Engineer: Dephospho-CoA kinase presents a site where acidic and basic side chains lie among nonpolar ones. A minibinder has to cover that mixed surface without leaving buried charges unpaired.

The target is: MVIGLTGGIGTGKSTVSQILREKGYKVIDLDVISHEVITFPQVIEKIAENFGKEVLEKDNFGNYAVSREKLGKVIFKNKEKRLALNAIMHPEILHFMRGKILESKEESGIIFVEIQLLFEVQWEKEFDYILLVSASMDTQIQRVLKRDNRTHEEALNIINSQMSLDEKKKRSDFIIENDGNIQDLEEKIDKFLKEIVFESKNRN

The starting binder is: EPQTIFDGFFEMYEQGDPALALNILLEEAEERRDLARERGPGSEAFVELYARQIERVRSMLAAGEKDPEKIAVAAQYFLR

Predicted starting complex, target first:
């Protein structure tokens, strides 16, 4: 059973991930996977073919690698080129993710995949269930303000730059509301885990 | 089509609000650093990577940075 774990700005998804790992669950992070995939020789070759060899540089061992700075400059103002990069990266990320899931399948039967932009990249169908870590708008604002010296207006604009939590809730199977303390959150996680373990046993 | 944080960043930048665009990147960098910390041992390089990006974006915000190439360099660490 594979569960997509996502959230929004200021919802505390990282705390949920920590608690799941402490409880012994495997949590795969797609940020780690994407940093690995861009180093694969077949990916580097496709990037060079689509963006030119000028986006490459030599690493400390004399091998060619993608220069993130040079690639960023090429794609920055060009949406078509950003979509072309995604067309190279996304299949490789999904393939590597599926391999990691298969390796982990025997350990617990339940695997979490942490992906911040799950709905934005439209990968809902890659997962058996989707768990959303949510919070009230007031909680989101207070957490954004706490991270840096920002105004309420700036915090609101940052939060509104993404798909709304209300829209994400409609597209999620399970929701954890993270507005309280750590003990409240752990109780909600334990309730979710009891429910998902039951679903895992009754899955055909 | 995609409503990624990266697309939100480009929308704000193209609308002539580079400070808001940089604030979106800063929030993403802080989130990724926190996720790396929670992964634990073996993720120290990611923690350091995103800590450096946080300081870069904070310096750009403080300076009122508007140079597209400097902003592109800051944004490239968030490509997926």
């Amino acid at each position: 059973m594979v569960i997509g774990l996502t959230g929004g700005i200021g919802t505390g998804k990282s705390t949920v991930s920590q608690i799941l790992r402490e409880k012994g669950y495997k949590v795969i992070d797609l940020d780690v996977i994407s940093h690995e995939v861009i180093t694969f020789p077949q990916v580097i070759e496709k990037i060079a073919e689509n963006f030119g060899k000028e986006v490459l540089e030599k690493d400390n061992f004399g091998n060619y690698a993608v220069s993130r700075e040079k690639l960023g400059k090429v794609i920055f103002k060009n949406k078509e080129k950003r979509l072309a990069l995604n067309a190279i990266m996304h299949p490789e990320i999904l393939h590597f993710m599926r391999g990691k899931i298969l390796e982990s399948k025997e350990e617990s039967g339940i695997i979490f995949v942490e992906i911040q932009l799950l709905f934005e990249v439209q990968w809902e169908k890659e997962f058996d269930y989707i768990l959303l870590v949510s919070a009230s708008m007031d909680t989101q604002i207070q957490r954004v303000l706490k991270r840096d010296n920002r105004t309420h207006e700036e915090a609101l604009n940052i939060i509104n730059s993404q798909m709304s939590l209300d829209e994400k809730k409609k597209r999620s199977d399970f929701i954890i509301e993270n507005d309280g303390n750590i003990q409240d959150l752990e109780e909600k996680i334990d309730k979710f885990l009891k429910e998902i373990v039951f679903e895992s046993k009754n899955r055909n | 089509e995609p409503q990624t944080i990266f697309d939100g960043f480009f929308e704000m930048y193209e609308q002539g609000d580079p400070a808001l665009a940089l604030n979106i990147l800063l929030e993403e960098a802080e989130e990724r650093r926190d996720l790396a910390r929670e992964r634990g041992p073996g993720s120290e390089a990611f923690v350091e990577l995103y800590a450096r990006q946080i300081e870069r974006v904070r310096s750009m915000l403080a300076a009122g940075e508007k140079d597209p190439e400097k902003i592109a360099v800051a944004a490239q660490y968030f490509l997926r």

Analyst: Every structure and binding outcome here is computed, and none is measured. Each trial is compared with the template, the best design so far. Substitutions are always in the binder, and the partners they touch belong to the target.

Engineer: The binder's terminal R80 only grazes target D31, S34 and H90. Tighter or looser binding after R80F?

Analyst: Far tighter, by prediction. F80 settles against S34, I38, R68, L85, M89 and I93. This largely nonpolar pocket probably suits an aromatic ring better than a charge. R80F enters the template.

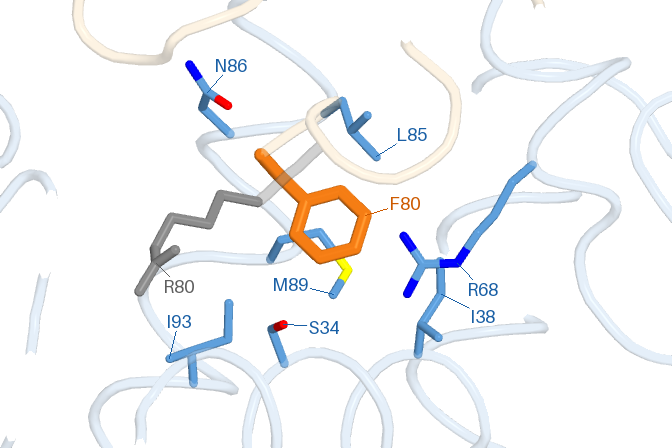
R80F near target I38, L85, M89 and I93, with the old side chain gray, the new one orange and target residues blue. The close-ups each come from a single predicted structure, whose polar contacts are dashed; the discussion ignores those that don't recur across predictions.

Engineer: In helix 4, Q76 rests on target R68 and makes a backbone hydrogen bond to it. Does Q76S improve recognition?

Analyst: Yes, predicted recognition improves. Serine hydrogen-bonds to the R68 backbone, while binder R56 and Y77 gain polar contacts with target E69. The shorter side chain may let the helix seat better. Q76S is kept.

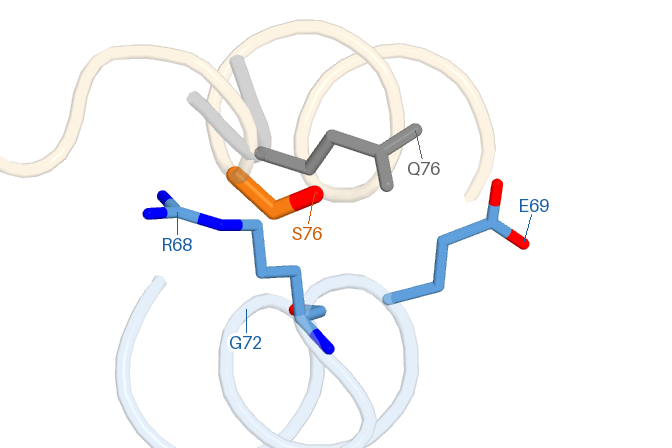
Q76S with target R68, E69 and G72.

Engineer: A72, in the same helix, touches target F76. Is A72F a stronger binder than the template, or a weaker one?

Analyst: A weaker one, as modelled. The ring reaches both F76 and K77, so its contacts don't explain the decline, though crowding is possible. Alanine stays.

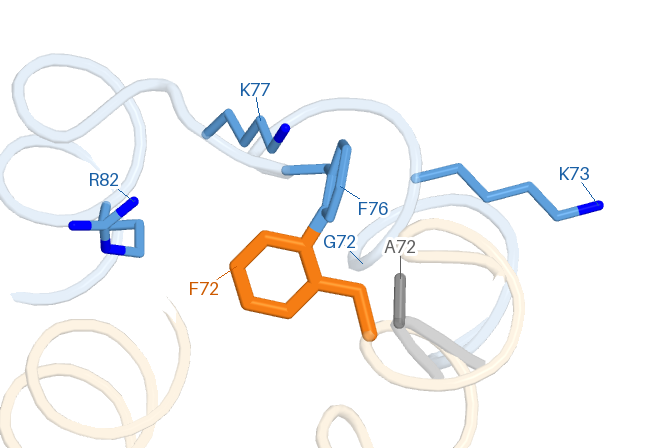
A72F beside target K73, F76 and K77.

Engineer: F80 now lies against target S34, L85, M89 and I93. Tighter or looser after F80Y?

Analyst: Neither, really, in the prediction. Tyrosine retains the nonpolar partners and hydrogen-bonds to N86 and H90, which may only repay the cost of taking its hydroxyl out of water. Phenylalanine stays.

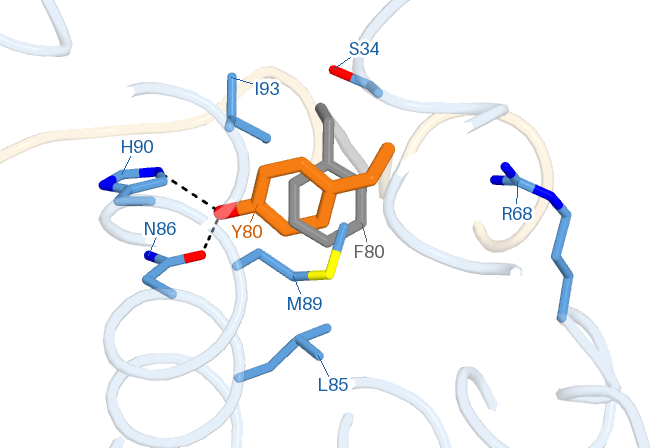
F80Y among target L85, N86, M89 and H90.

Engineer: F10 in helix 1 touches target F76 and R82, N23 in helix 2 hydrogen-bonds to R150, and F46 in helix 3 covers V32 and H35. Does F10A+N23R+F46E improve recognition?

Analyst: No, computed recognition worsens, and the template stands. A10 keeps both partners, R23 trades the R150 bond for a salt bridge with E154, and E46 scarcely reaches V32. Lost aromatic packing may be responsible, but no substitution is isolated.

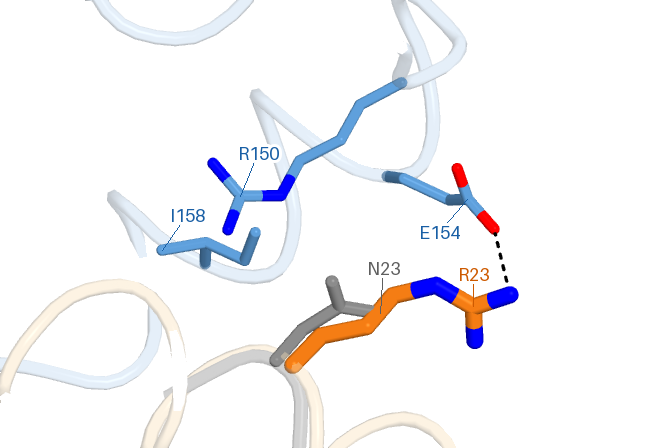
N23R with target R150, E154 and I158.

Engineer: In helix 2, E27 forms salt bridges with target R147 and R150, and L35 touches S14 and E114. F46 still covers V32 and H35. Is E27D+L35Y+F46H stronger or weaker?

Analyst: Much weaker, by prediction, so it is dropped. D27 keeps R147 but loses R150, I9 and V144. Y35 adds a hydrogen bond to K13, and H46 retains its neighbours. Aspartate may be too short to span both arginines, although the other substitutions could contribute.

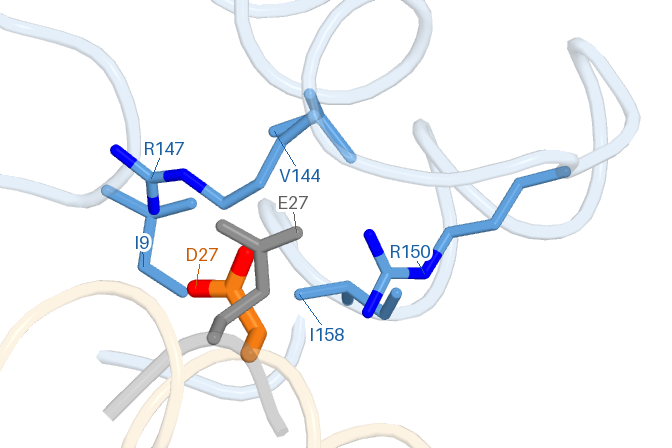
E27D near target I9, V144, R147 and R150.

Engineer: E28 in helix 2 just brushes target Q116. Tighter or looser after E28S?

Analyst: Looser, as computed. Serine also brushes Q116, so local contacts give no explanation. Binder E30 loses its bridge to target R147, but that also happens with the neutral F80Y. E28 stays.

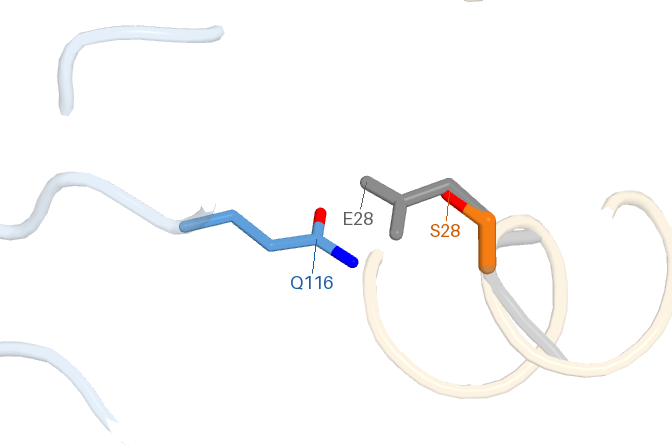
E28S beside target Q116.

Engineer: P68 in helix 4 leans on target K77. Does P68V improve recognition?

Analyst: No, predicted recognition is essentially unaffected. Valine adds contact with F76, perhaps too peripheral to matter. The template keeps proline.

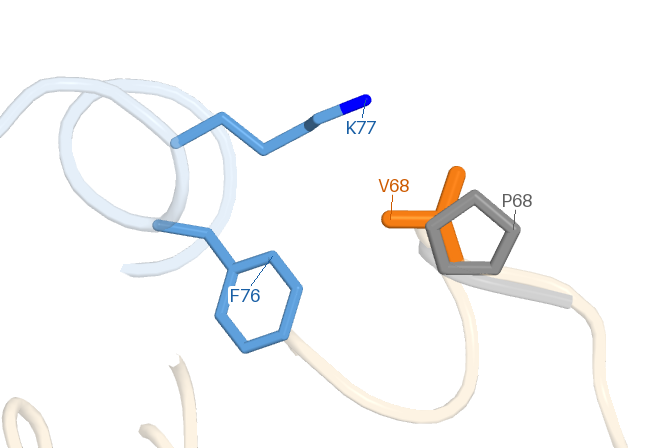
P68V with target F76 and K77.

Engineer: In helix 2, L26 skims target D148 and R150, and R39 forms a salt bridge with D29. L79, in the tail, grazes L71, I75 and L85. Is L26F+R39E+L79I stronger or weaker?

Analyst: Far weaker, in the model, and it is set aside. F26 lies against D148 and R150, and I79 against I75. E39 pairs with R21 but puts a negative charge beside D29. That repulsion is a plausible cause, though untested alone.

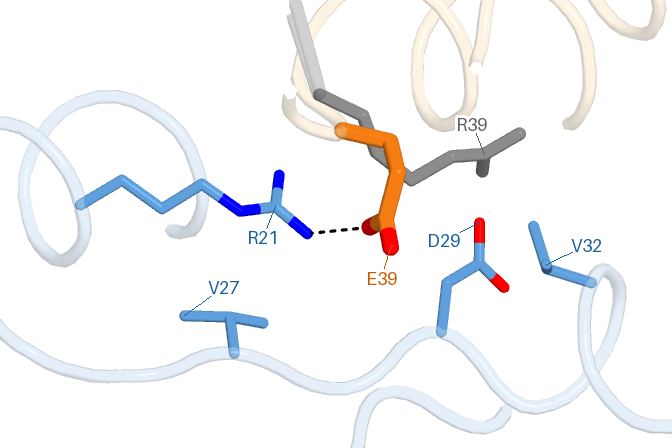
R39E near target R21, D29 and V32.

Engineer: L35 sits against target S14 and E114. Tighter or looser after L35R?

Analyst: Neither, by prediction. Arginine forms salt bridges with D29 and E114 but approaches the positive K13, so attraction and repulsion may cancel. The template is unchanged.

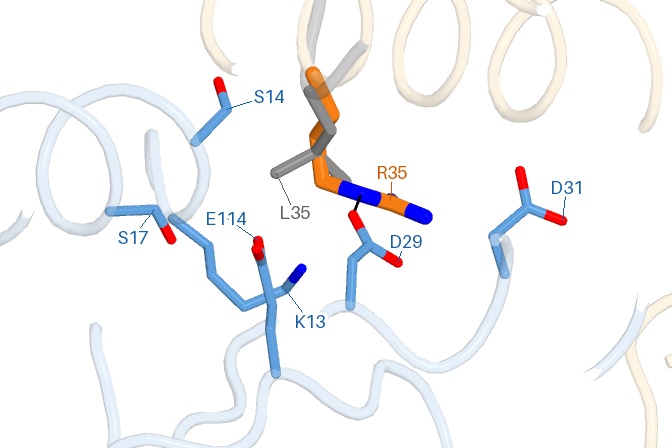
L35R among target K13, D29 and E114.

Engineer: G8 in helix 1 has no lasting partner. In helix 2, E30 pairs with target R147 but lies near the acidic D148, and E38 touches S14 and Q18. Does G8I+E30H+E38A improve recognition?

Analyst: Yes, modelled recognition improves. I8 reaches S161, H30 stays against R147 and hydrogen-bonds to D148, and A38 keeps both neighbours. Added packing and relief of repulsion could each help, but their shares are unknown. All three join the template.

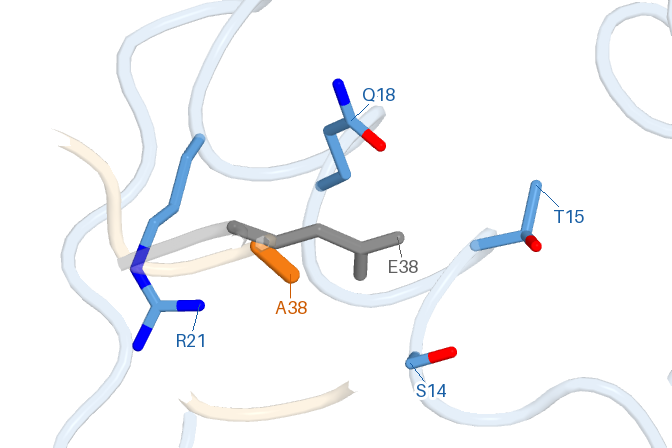
E38A with target S14, T15, Q18 and R21.

Engineer: L35 still touches target S14 and E114. Is L35S stronger or weaker than this template?

Analyst: Neither; it is expected to bind equivalently. Serine hydrogen-bonds to K13 and E114, apparently an even exchange for leucine's packing. The template stands.

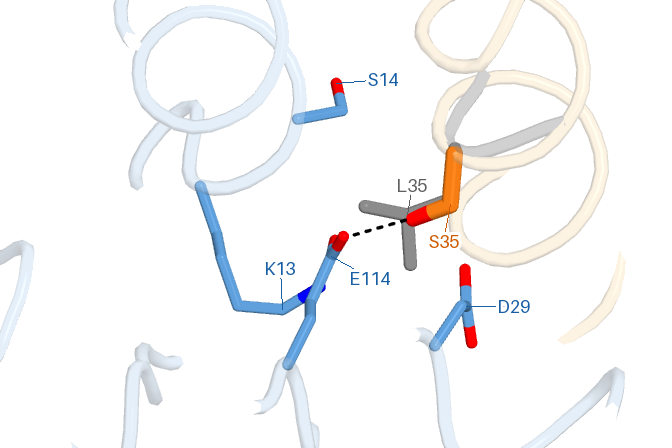
L35S near target K13, S14 and E114.

Engineer: In helix 1, F10 and Y13 both meet target F76, and F10 also meets R82. E28 hardly reaches Q116. Tighter or looser after F10A+Y13L+E28F?

Analyst: Neither, really, as computed. A10 and L13 keep those partners, while F28 finds L117 and Q162. The new packing might offset the two lost rings, or each change might matter little. None is kept.

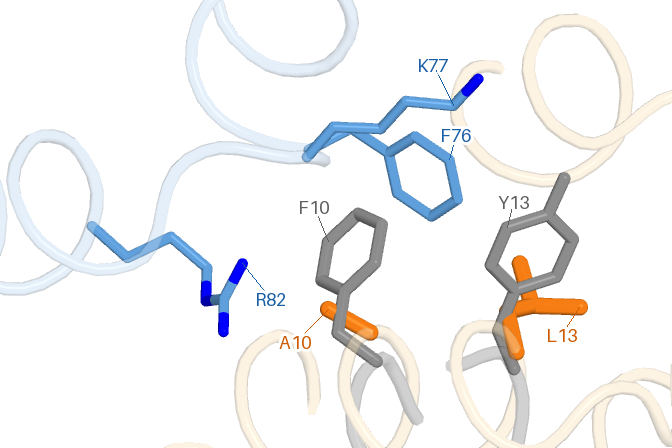
F10A+Y13L beside target F76, K77 and R82.

Engineer: Also in helix 1, F9 touches target F76, and M12 has no consistent partner. L35 rests on S14 and E114. Does F9A+M12R+L35S improve recognition?

Analyst: Yes, it is predicted to. A9 leaves the target, R12 only skims N160 and S161, and S35 again bonds to K13 and E114. Since L35S alone is neutral, the gain probably involves the helix 1 substitutions. It may be indirect, as binder E1 and D7 gain salt bridges with target K79 and R82. All three are carried forward.

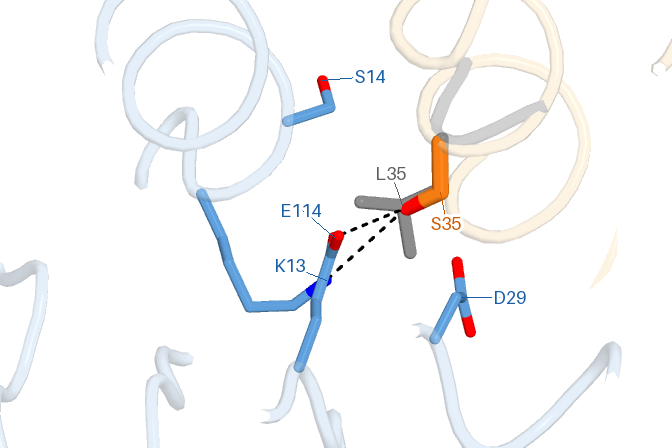
L35S with target K13, S14, D29 and E114.

Engineer: A38 lies against target S14 and Q18. Is A38H stronger or weaker?

Analyst: Neither; predicted binding is about equal. Histidine hydrogen-bonds to both, but binder F10 and Y13 lose some packing, which may cancel the benefit. Alanine stays.

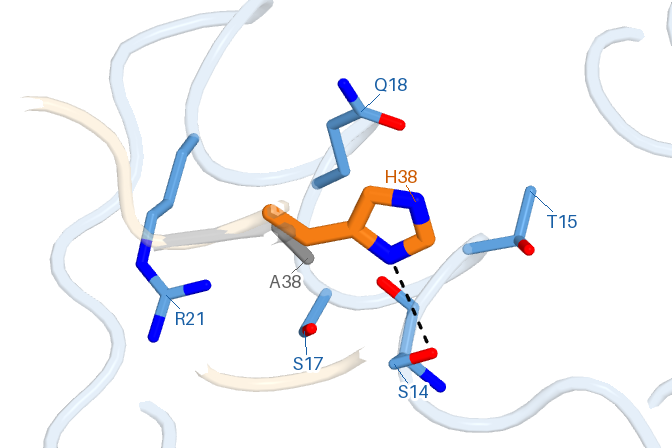
A38H beside target S14, T15 and Q18.

Engineer: Y50 in helix 3 hydrogen-bonds to target D31, A75 in helix 4 grazes F76, and L79 touches L85. Tighter or looser after Y50R+A75M+L79V?

Analyst: Neither, in the model. R50 forms a salt bridge with D31, M75 rests on F76, and V79 keeps L85. Binder F80 loses target I38 and L85 while gaining L30, so gains and losses may balance. The template stands.

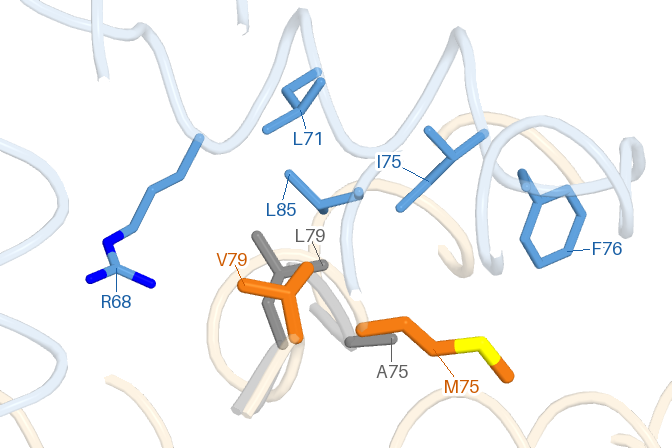
A75M+L79V near target I75, F76 and L85.

Engineer: Which design ranks best overall?

Analyst: The one carrying G8I+F9A+M12R+E30H+L35S+E38A+Q76S+R80F, which is predicted to bind far better than the start, with a confidently modelled interface.

Its sequence is: EPQTIFDIAFERYEQGDPALALNILLEEAHERRDSARARGPGSEAFVELYARQIERVRSMLAAGEKDPEKIAVAASYFLF

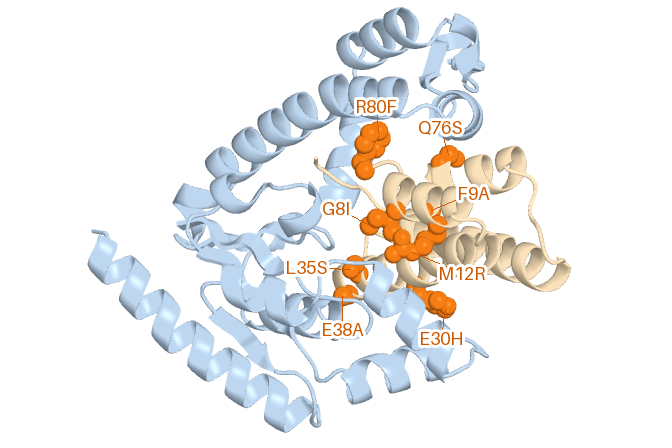
The whole final complex, with the target pale blue, the binder pale orange and side chains that differ from the start as orange spheres.

Engineer: What does this target want from a binder?

Analyst: The predictions most clearly favor an aromatic ring at binder position 80, against target L85, M89 and I93. In helix 4, they prefer serine to glutamine at 76, beside target R68, and alanine to phenylalanine at 72, against target F76.

Evidence from combined substitutions is less certain. It favors glutamate at 27 between target R147 and R150, arginine at 39 facing D29, and phenylalanine at 46 over V32 and H35. Isoleucine at 8 with histidine at 30 and alanine at 38 is favored as a group, as is alanine at 9 with arginine at 12 and serine at 35. On its own, position 35 accepts leucine, arginine or serine.

The predictions argue against serine at 28 and, more tentatively, a shorter acid at 27 or a negative charge at 39 or 46. Extra hydrogen bonds at 35, 38 or 80 bring no predicted gain by themselves.